# Designing a minibinder for a DUF2325 domain-containing protein

The target is a DUF2325 domain-containing protein from Bacillota.

Target sequence: MSIVLVGGHDRMQDEYKQICCKRGHRVKIYTQMPARFDKVIGNPDGIVLFTGTVSHKMILTALREAKKKKISVFRSHTSSANSLEELLTKMEGTTNGTVCPS

Starting binder: SNQRRKERILRQLQRLYNRNKGIFTEPEDEETLEVMEMAIEFLENYEGEVTENLVQKHQESLRYLQRLVRKKRRERGLQ

Computed backbone of the complex, before any changes:
């Protein structure tokens, strides 16, 4: 699946990518709000939202875009590797994810 | 202290939300209410070290949410 990951820690970005890829997903990670975030978020299959690490403007923008485009949002206060794994399991339970080819 | 600053921000968010949640009645307002609720829940449940960075981020968030409330009140003809 194509995933947009909003938030998290900068130094964990490689780990987030590895977790998503191992489970068959492609991910774009935004730990800080970029210019024109409403445009760059695109049309992913799902959004992972780490609410504890990002501005509420970024959260609101992500939620509004997701509602407009009917994209599922999976959110957590915490941004650990375990938190990401839990959210991906939930996302995969609502859609059938593809394992990343080795 | 940063702990006292966090507690002040939380109380201001709670007051802002409780006094104004009733003006957000349209379907497009749902996300604004969700963000306000998330901000409150995060600070209520936060158990880690309260850094200067945390305080500054949530102070900026409070100012942003206050602007959203003022905009919504103006749209509804309220003061």
């Amino acid at each position: 699946m194509s995933i947009v990951l909003v938030g998290g820690h900068d130094r964990m970005q490689d780990e987030y990518k590895q977790i998503c890829c191992k489970r068959g997903h492609r991910v774009k990670i935004y730990t800080q709000m970029p210019a024109r975030f409403d445009k760059v978020i695109g049309n992913p299959d799902g959004i992972v939202l780490f609410t504890g690490t990002v501005s509420h403007k970024m959260i609101l923008t992500a939620l509004r875009e997701a509602k407009k485009k009917k994209i599922s949002v999976f959110r957590s206060h915490t941004s650990s590797a375990n938190s990401l794994e839990e959210l991906l399991t939930k996302m995969e339970g609502t859609t059938n994810g593809t394992v990343c080819p080795s | 202290s940063n702990q006292r600053r966090k507690e002040r921000i939380l109380r201001q968010l709670q007051r802002l939300y409780n006094r104004n949640k009733g003006i957000f009645t349209e379907p497009e307002d749902e996300e604004t209410l969700e963000v306000m609720e998330m901000a409150i829940e995060f600070l209520e449940n936060y158990e880690g070290e309260v850094t200067e960075n945390l305080v500054q981020k949530h102070q900026e968030s409070l100012r942003y949410l206050q602007r959203l409330v003022r905009k919504k009140r103006r749209e509804r003809g309220l003061q």

All structures and outcomes here are computed predictions, plausible but untested by experiment.

## Binder helix 3 and the region around target His56

Problem: Suppose the binder takes on Tyr64Phe. Would that be an upgrade for binding?

Solution: Yes, a predicted upgrade, and this mutant becomes the working design. Both rings lie against target His56, Lys57 and Leu60, so the contacts do not explain the gain. Only a hydroxyl is removed, and this partly nonpolar patch may prefer the plain ring.

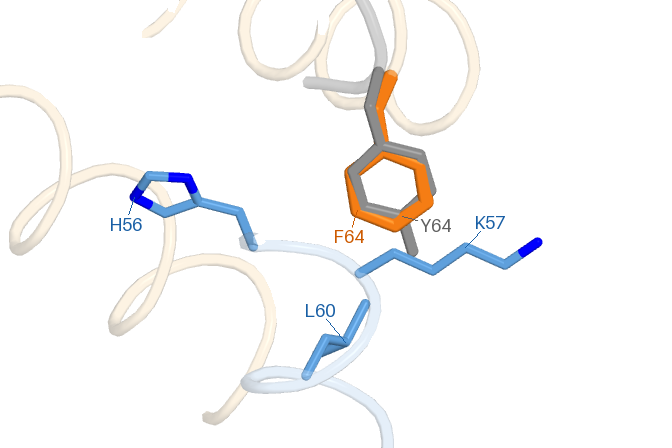
Tyr64Phe beside target His56, Lys57 and Leu60, with the old side chain gray, the new one orange and target residues blue. In every panel, a dashed line is a polar contact in that particular model; the text counts only contacts that most of the models share.

Problem: Say what binder substitution Lys57Tyr does to the interaction.

Solution: It loosens the modelled interaction, so lysine stays. Binder Lys57 hydrogen-bonds to the target backbone at Gly52 and Val54. Tyrosine bonds to the backbone at Thr51 and Val54 and rests against target Val54 and His56. Despite the added contact, a rigid ring may suit this site less well than a flexible amine.

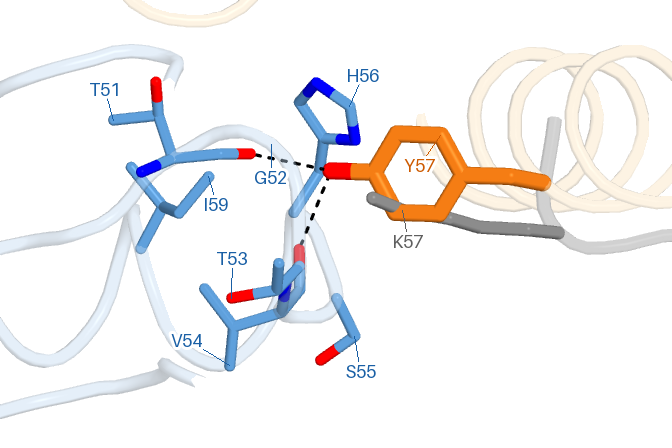
Lys57Tyr beside target Thr51, Gly52, Val54 and His56.

Problem: Does the binder's Lys57Ile mutant lose or gain affinity relative to the working design?

Solution: It loses predicted affinity and is set aside. Isoleucine touches target Thr53 but cannot make lysine's hydrogen bonds. Elsewhere, binder Phe42 gains contact with target Gly52 and His77, and binder His58 bonds to the Gly52 backbone, while binder Met38 leaves target Ile59. The gains apparently fail to cover the losses.

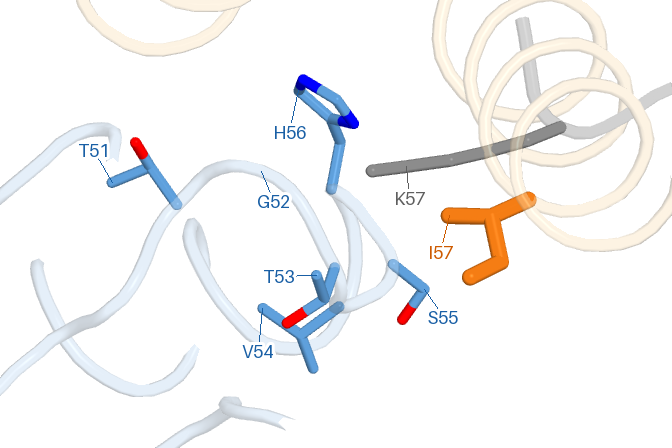
Lys57Ile beside the target stretch from Thr51 to His56.

Problem: How would binding shift if the binder took on Ser61Gly?

Solution: It is predicted to strengthen, and Gly61 is kept. Serine touches and hydrogen-bonds to target His56, which glycine hardly reaches. Binder His58 now meets His56 and binder Phe42 meets target His77, although binder Met38 and Ala39 lose target Arg75 and His56, respectively. Room around His56 may be worth more than serine's bond.

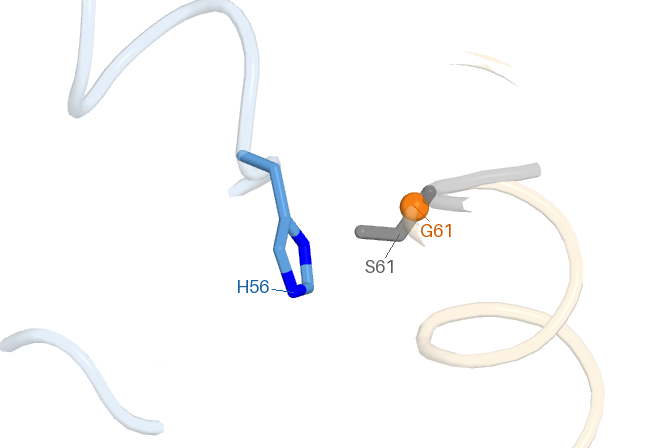
Ser61Gly beside target His56.

## Binder position 42 and the tail of helix 3

Problem: Suppose Phe42Glu is swapped into binder helix 2. Would that be an upgrade?

Solution: Yes, a computed upgrade, and it joins the working design. Phenylalanine lies against target Gly52 and His77, whereas glutamate hydrogen-bonds to target His56. Binder Met38 and Ala39 recover their contacts with Arg75 and His56, and binder Lys57 bonds to the target's Val54 backbone. This polar corner seems to prefer a hydrogen-bond acceptor to a hydrophobic ring.

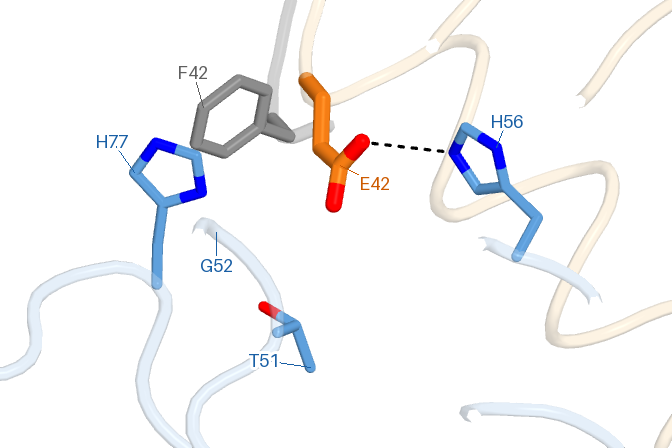
Phe42Glu among target Thr51, Gly52, His56 and His77.

Problem: Say what binder substitution Arg76Leu does to the interaction.

Solution: Nothing notable; the predicted interaction holds, and Arg76 stays. Neither side chain has a lasting contact with the target from this spot late in helix 3, which probably explains why removing the charge matters so little.

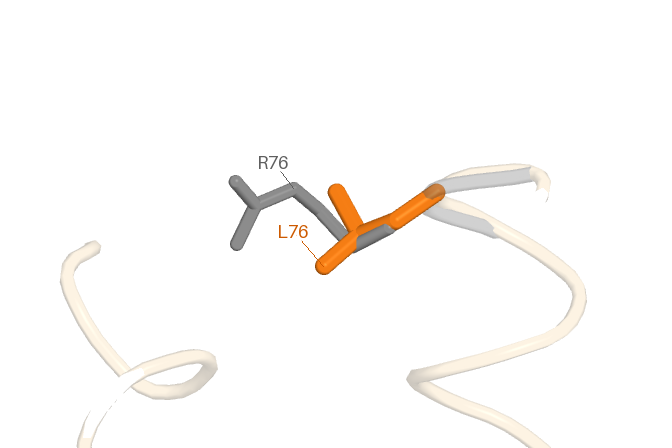
Arg76Leu, with no target residue near enough to be drawn.

Problem: Please judge whether the binder's Glu42Arg mutant loses or gains affinity.

Solution: It loses a great deal of predicted affinity. Arginine trades the bond to target His56 for bonds to the Thr51 and Val54 backbone and contact with Gly52. Binder Lys57 loses its own bond to Thr51, and binder Glu34 and Met38 lose packing against target Arg75. The new positive side chain may compete with Lys57 for the same backbone oxygens.

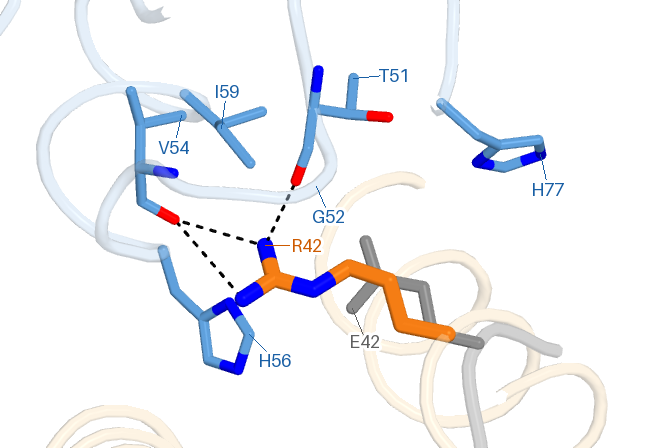
Glu42Arg beside target Thr51, Gly52, Val54 and His56.

Problem: How would binding shift if the binder took on Glu42Lys?

Solution: It is expected to weaken, so Glu42 remains. Lysine touches target Thr51 and His56 and, like arginine, bonds to the Thr51 and Val54 backbone, both of which binder Lys57 gives up. Binder Leu65 gains contact with His56, while binder Glu34 loses packing against target Arg75. This supports the idea that positive charges compete here.

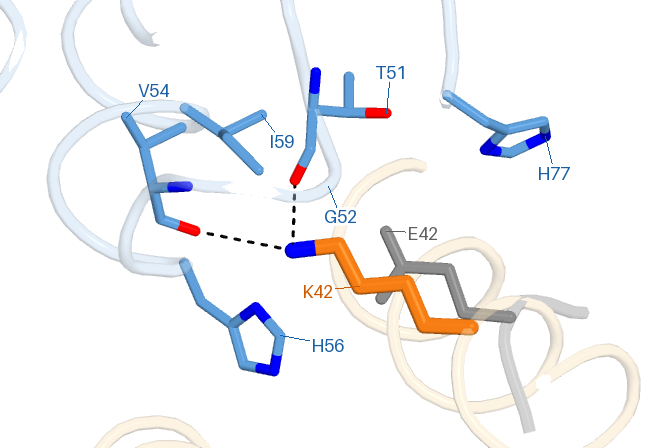
Glu42Lys beside target Thr51, Val54 and His56.

## Binder helices 2 and 3 along the target helix

Problem: Suppose the binder receives both Val35Phe and His58Arg. Would that be an upgrade?

Solution: No, a large predicted downgrade. In the working design, binder Val35 sits against target His56 and Leu60, and binder His58 also touches His56. The mutant cannot be placed reliably on the target, so its contacts are unknown, and this pair alone cannot show which substitution is responsible.

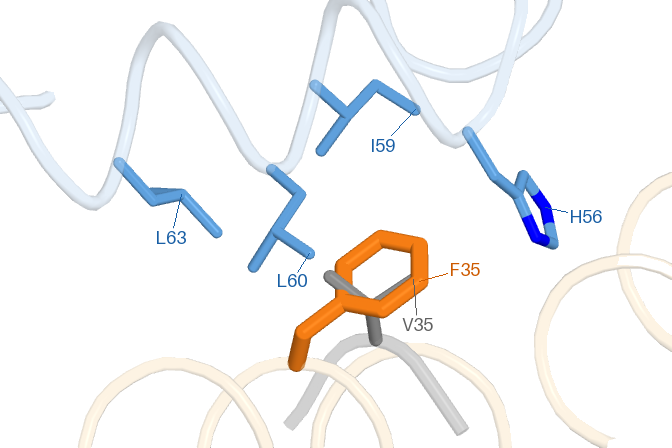
Val35Phe beside target His56, Ile59, Leu60 and Leu63.

Problem: Say what binder substitutions Glu31Ile and Leu68Phe together do to the interaction.

Solution: They loosen it in the model, and neither is kept. Ile31 retains glutamate's contacts with target Leu63, Arg64 and Lys67 and adds Leu60, but loses the salt bridge to Lys67. Phe68 settles against Leu60, which leucine only grazes. Binder Thr32 loses its bond to Arg64, and binder Glu34 and Met38 lose packing against target Arg75. The added hydrophobic contact apparently does not repay these losses.

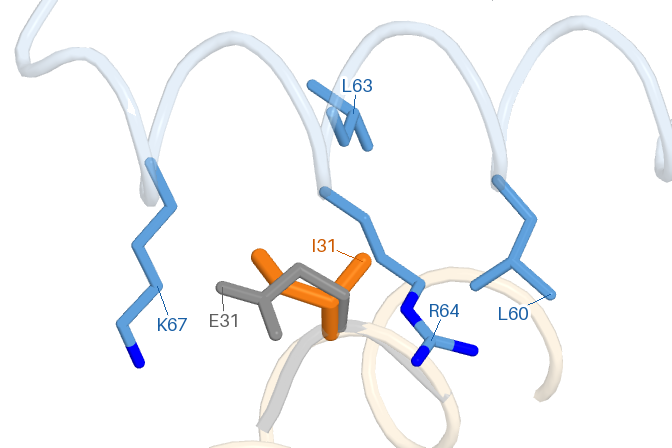
Glu31Ile beside target Leu60, Leu63, Arg64 and Lys67.

Problem: Does a binder with Thr32Met and Met38Ala lose or gain affinity relative to the working design?

Solution: It loses computed affinity and is dropped. Thr32 hydrogen-bonds to target Arg64, whereas methionine only brushes Leu60 and Arg64. Met38 spans target Thr51, Ile59 and Arg75, whereas alanine just skims His77. Binder Glu34 also loses packing against Arg75, and binder Glu42 its bond to target His56. Either substitution could account for the decline.

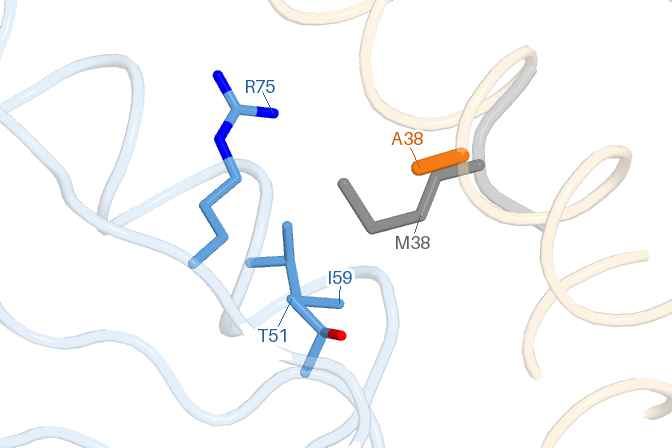
Met38Ala beside target Thr51, Ile59 and Arg75.

Problem: How would binding shift if the binder took on Glu28Trp and Gly61Leu?

Solution: It is predicted to weaken sharply. Position 28 is peripheral: glutamate grazes target Arg64 and Lys67, and tryptophan grazes only Arg64. Leu61 presses against target His56, while binder Glu42 loses its bond to that histidine and binder Phe64 loses target His56 and Lys57. Crowding by leucine would fit the earlier benefit of glycine, though its effect is not isolated.

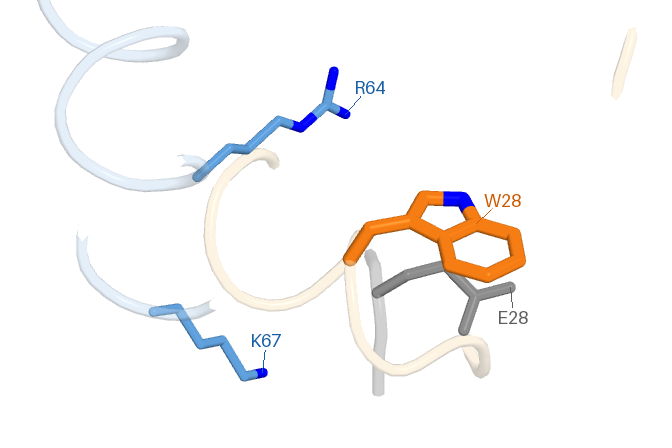
Glu28Trp beside target Arg64 and Lys67.

Problem: Suppose Ala39Leu is swapped into the binder. Would that be an upgrade?

Solution: No, a modelled downgrade. Both side chains touch target His56 from helix 2, but with leucine present, binder Val35, a turn away, loses its contact with that histidine. The extra bulk probably disturbs a close fit, and alanine stays.

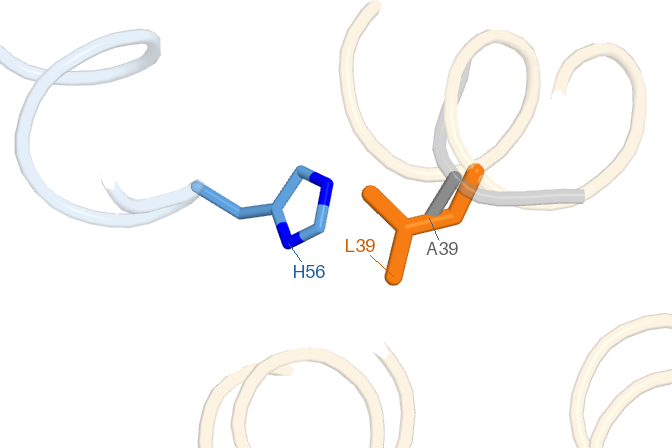
Ala39Leu beside target His56.

Problem: Say what binder substitution His58Leu does to the interaction.

Solution: It greatly loosens the predicted interaction. His58 leans on target His56, while leucine finds no stable partner. Binder Glu42 loses its bond to His56, binder Lys57 its bond to the target's Thr51 backbone, and binder Glu34 its packing against target Arg75. A flat ring at position 58 may support this arrangement in a way that a branched chain cannot.

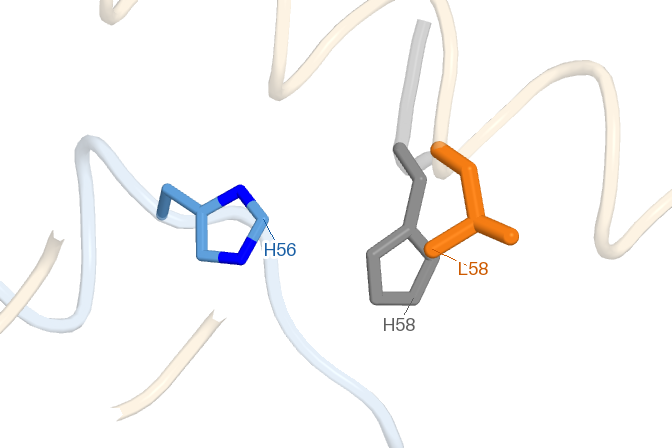
His58Leu beside target His56.

Problem: Can you tell whether the binder loses or gains affinity with Val35Phe alone?

Solution: It loses heavily in predicted affinity. Valine fits against target His56 and Leu60, but the mutant yields no trustworthy bound arrangement. The ring is probably too large for the space. Val35Phe is thus enough to produce a loss like that of the earlier pair, leaving the effect of His58Arg unknown.

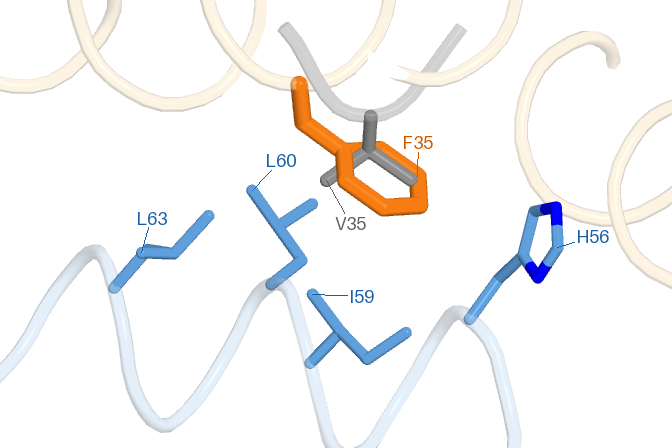
Val35Phe beside target His56, Ile59, Leu60 and Leu63.

## From target Thr51 to Lys67

Problem: How would binding shift if the binder took on Lys57Leu?

Solution: It is not expected to shift much, and lysine is retained. Lys57 at this stage bonds to the target backbone at Thr51 and Val54 and touches His56. Leucine instead lies along target Thr53, Val54 and Ser55. Binder Glu42 switches its bond from target His56 to His77, while binder His58 leaves His56 and binder Met38 leaves target Arg75. The new contacts seem to compensate. Isoleucine fares worse, but in an earlier working design, so shape may not be the only difference.

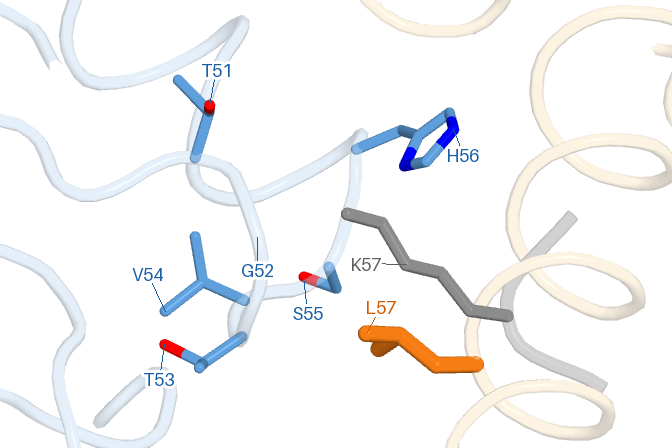
Lys57Leu beside the target stretch from Thr51 to His56.

Problem: Suppose the binder receives Glu31Gln and Lys57Ala. Would that be an upgrade?

Solution: No, a steep computed downgrade. Gln31 still touches target Leu63, Arg64 and Lys67 but forms no salt bridge, and Ala57 offers neither lysine's bonds nor leucine's packing. Binder Pro27 loses its backbone bond to Lys67. Target His56 loses its bond with binder Glu42 and its contact with binder His58, though it gains binder Leu65, and Glu42 bonds to target Thr51. The costs of the two substitutions cannot be separated.

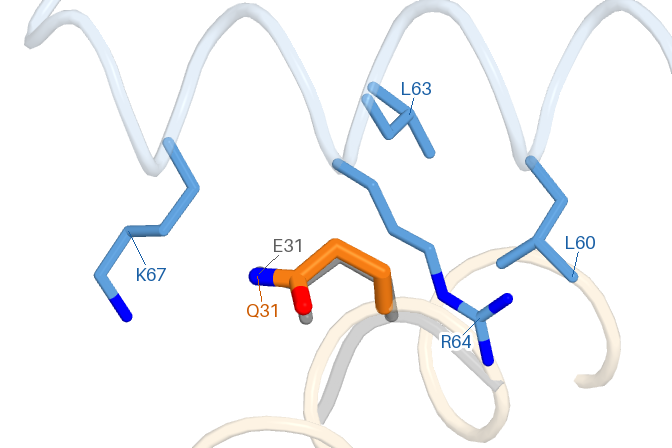
Glu31Gln beside target Leu63, Arg64 and Lys67.

Problem: Say what binder substitution Val35Trp does to the interaction.

Solution: It severely loosens the modelled interaction, so valine stays. As with phenylalanine, the complex is too uncertain for its contacts to be read. Both results suggest that valine's place against target His56 and Leu60 has no room for an aromatic ring.

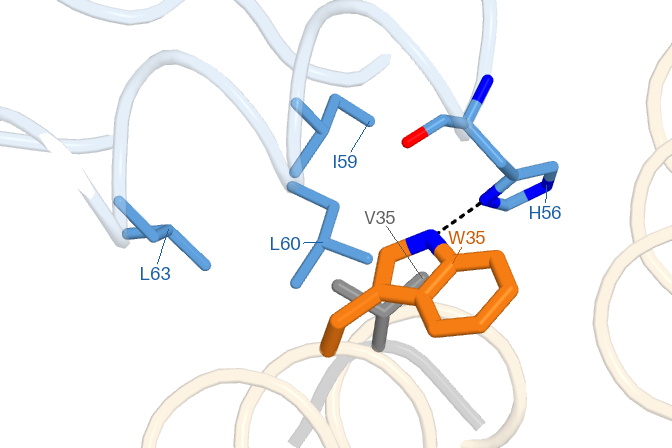
Val35Trp beside target His56, Ile59, Leu60 and Leu63.

Problem: Does a binder with Glu31Pro and His58Tyr lose or gain affinity relative to the working design?

Solution: It gains predicted affinity, and both substitutions are kept. Pro31 maintains contact with target Leu63, Arg64 and Lys67 without the salt bridge, and Tyr58 keeps a ring against target His56. Binder Glu30 gains packing against Lys67, and binder Glu42 bonds to target Thr51 and His77. Binder Pro27 and Thr32 lose their bonds to Lys67 and Arg64, and binder Ala39 leaves His56. Proline may be well suited to the start of helix 2, and tyrosine offers a broader ring, but neither can be credited alone.

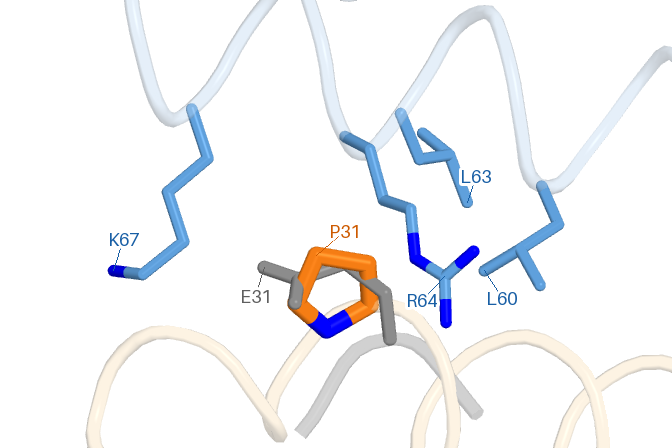
Glu31Pro beside target Leu63, Arg64 and Lys67.

## The whole interface

The best design carries Glu31Pro, Phe42Glu, His58Tyr, Ser61Gly and Tyr64Phe. It is predicted to bind far better than the starting binder, and its interface is modelled with confidence.

Final binder: SNQRRKERILRQLQRLYNRNKGIFTEPEDEPTLEVMEMAIEELENYEGEVTENLVQKYQEGLRFLQRLVRKKRRERGLQ

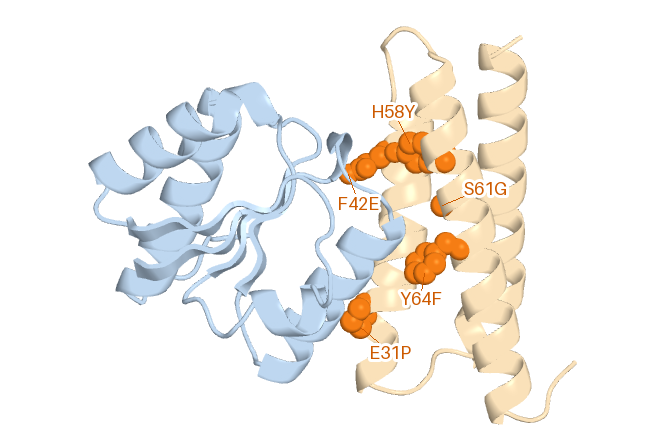
The final complex, with the target pale blue, the binder pale orange and side chains that differ from the start as orange spheres.

The predictions favor a binder that surrounds target His56 without crowding it. That means compact residues at binder positions 35, 39 and 61 (valine, alanine and glycine), a ring at 58 and phenylalanine at 64. Near target Thr51 and His77, they favor glutamate at binder position 42. Binder Lys57 supplies hydrogen bonds to the neighboring target backbone, although leucine does about as well in the one setting tried.

Farther along, the favored design lays binder Met38 across target Thr51, Ile59 and Arg75, with salt bridges from binder Glu34 to Arg75 and from binder Glu30 to target Lys67. Binder position 31 covers target Leu63, Arg64 and Lys67 and need not be charged, at least as proline paired with Tyr58.

The predictions disfavor a binder with aromatic bulk at 35, positive charge at 42, leucine at 39 or 58, or tyrosine or isoleucine at 57. On the weaker evidence of paired substitutions, they also argue against enlarging Gly61 or trimming Met38 or Lys57 to alanine.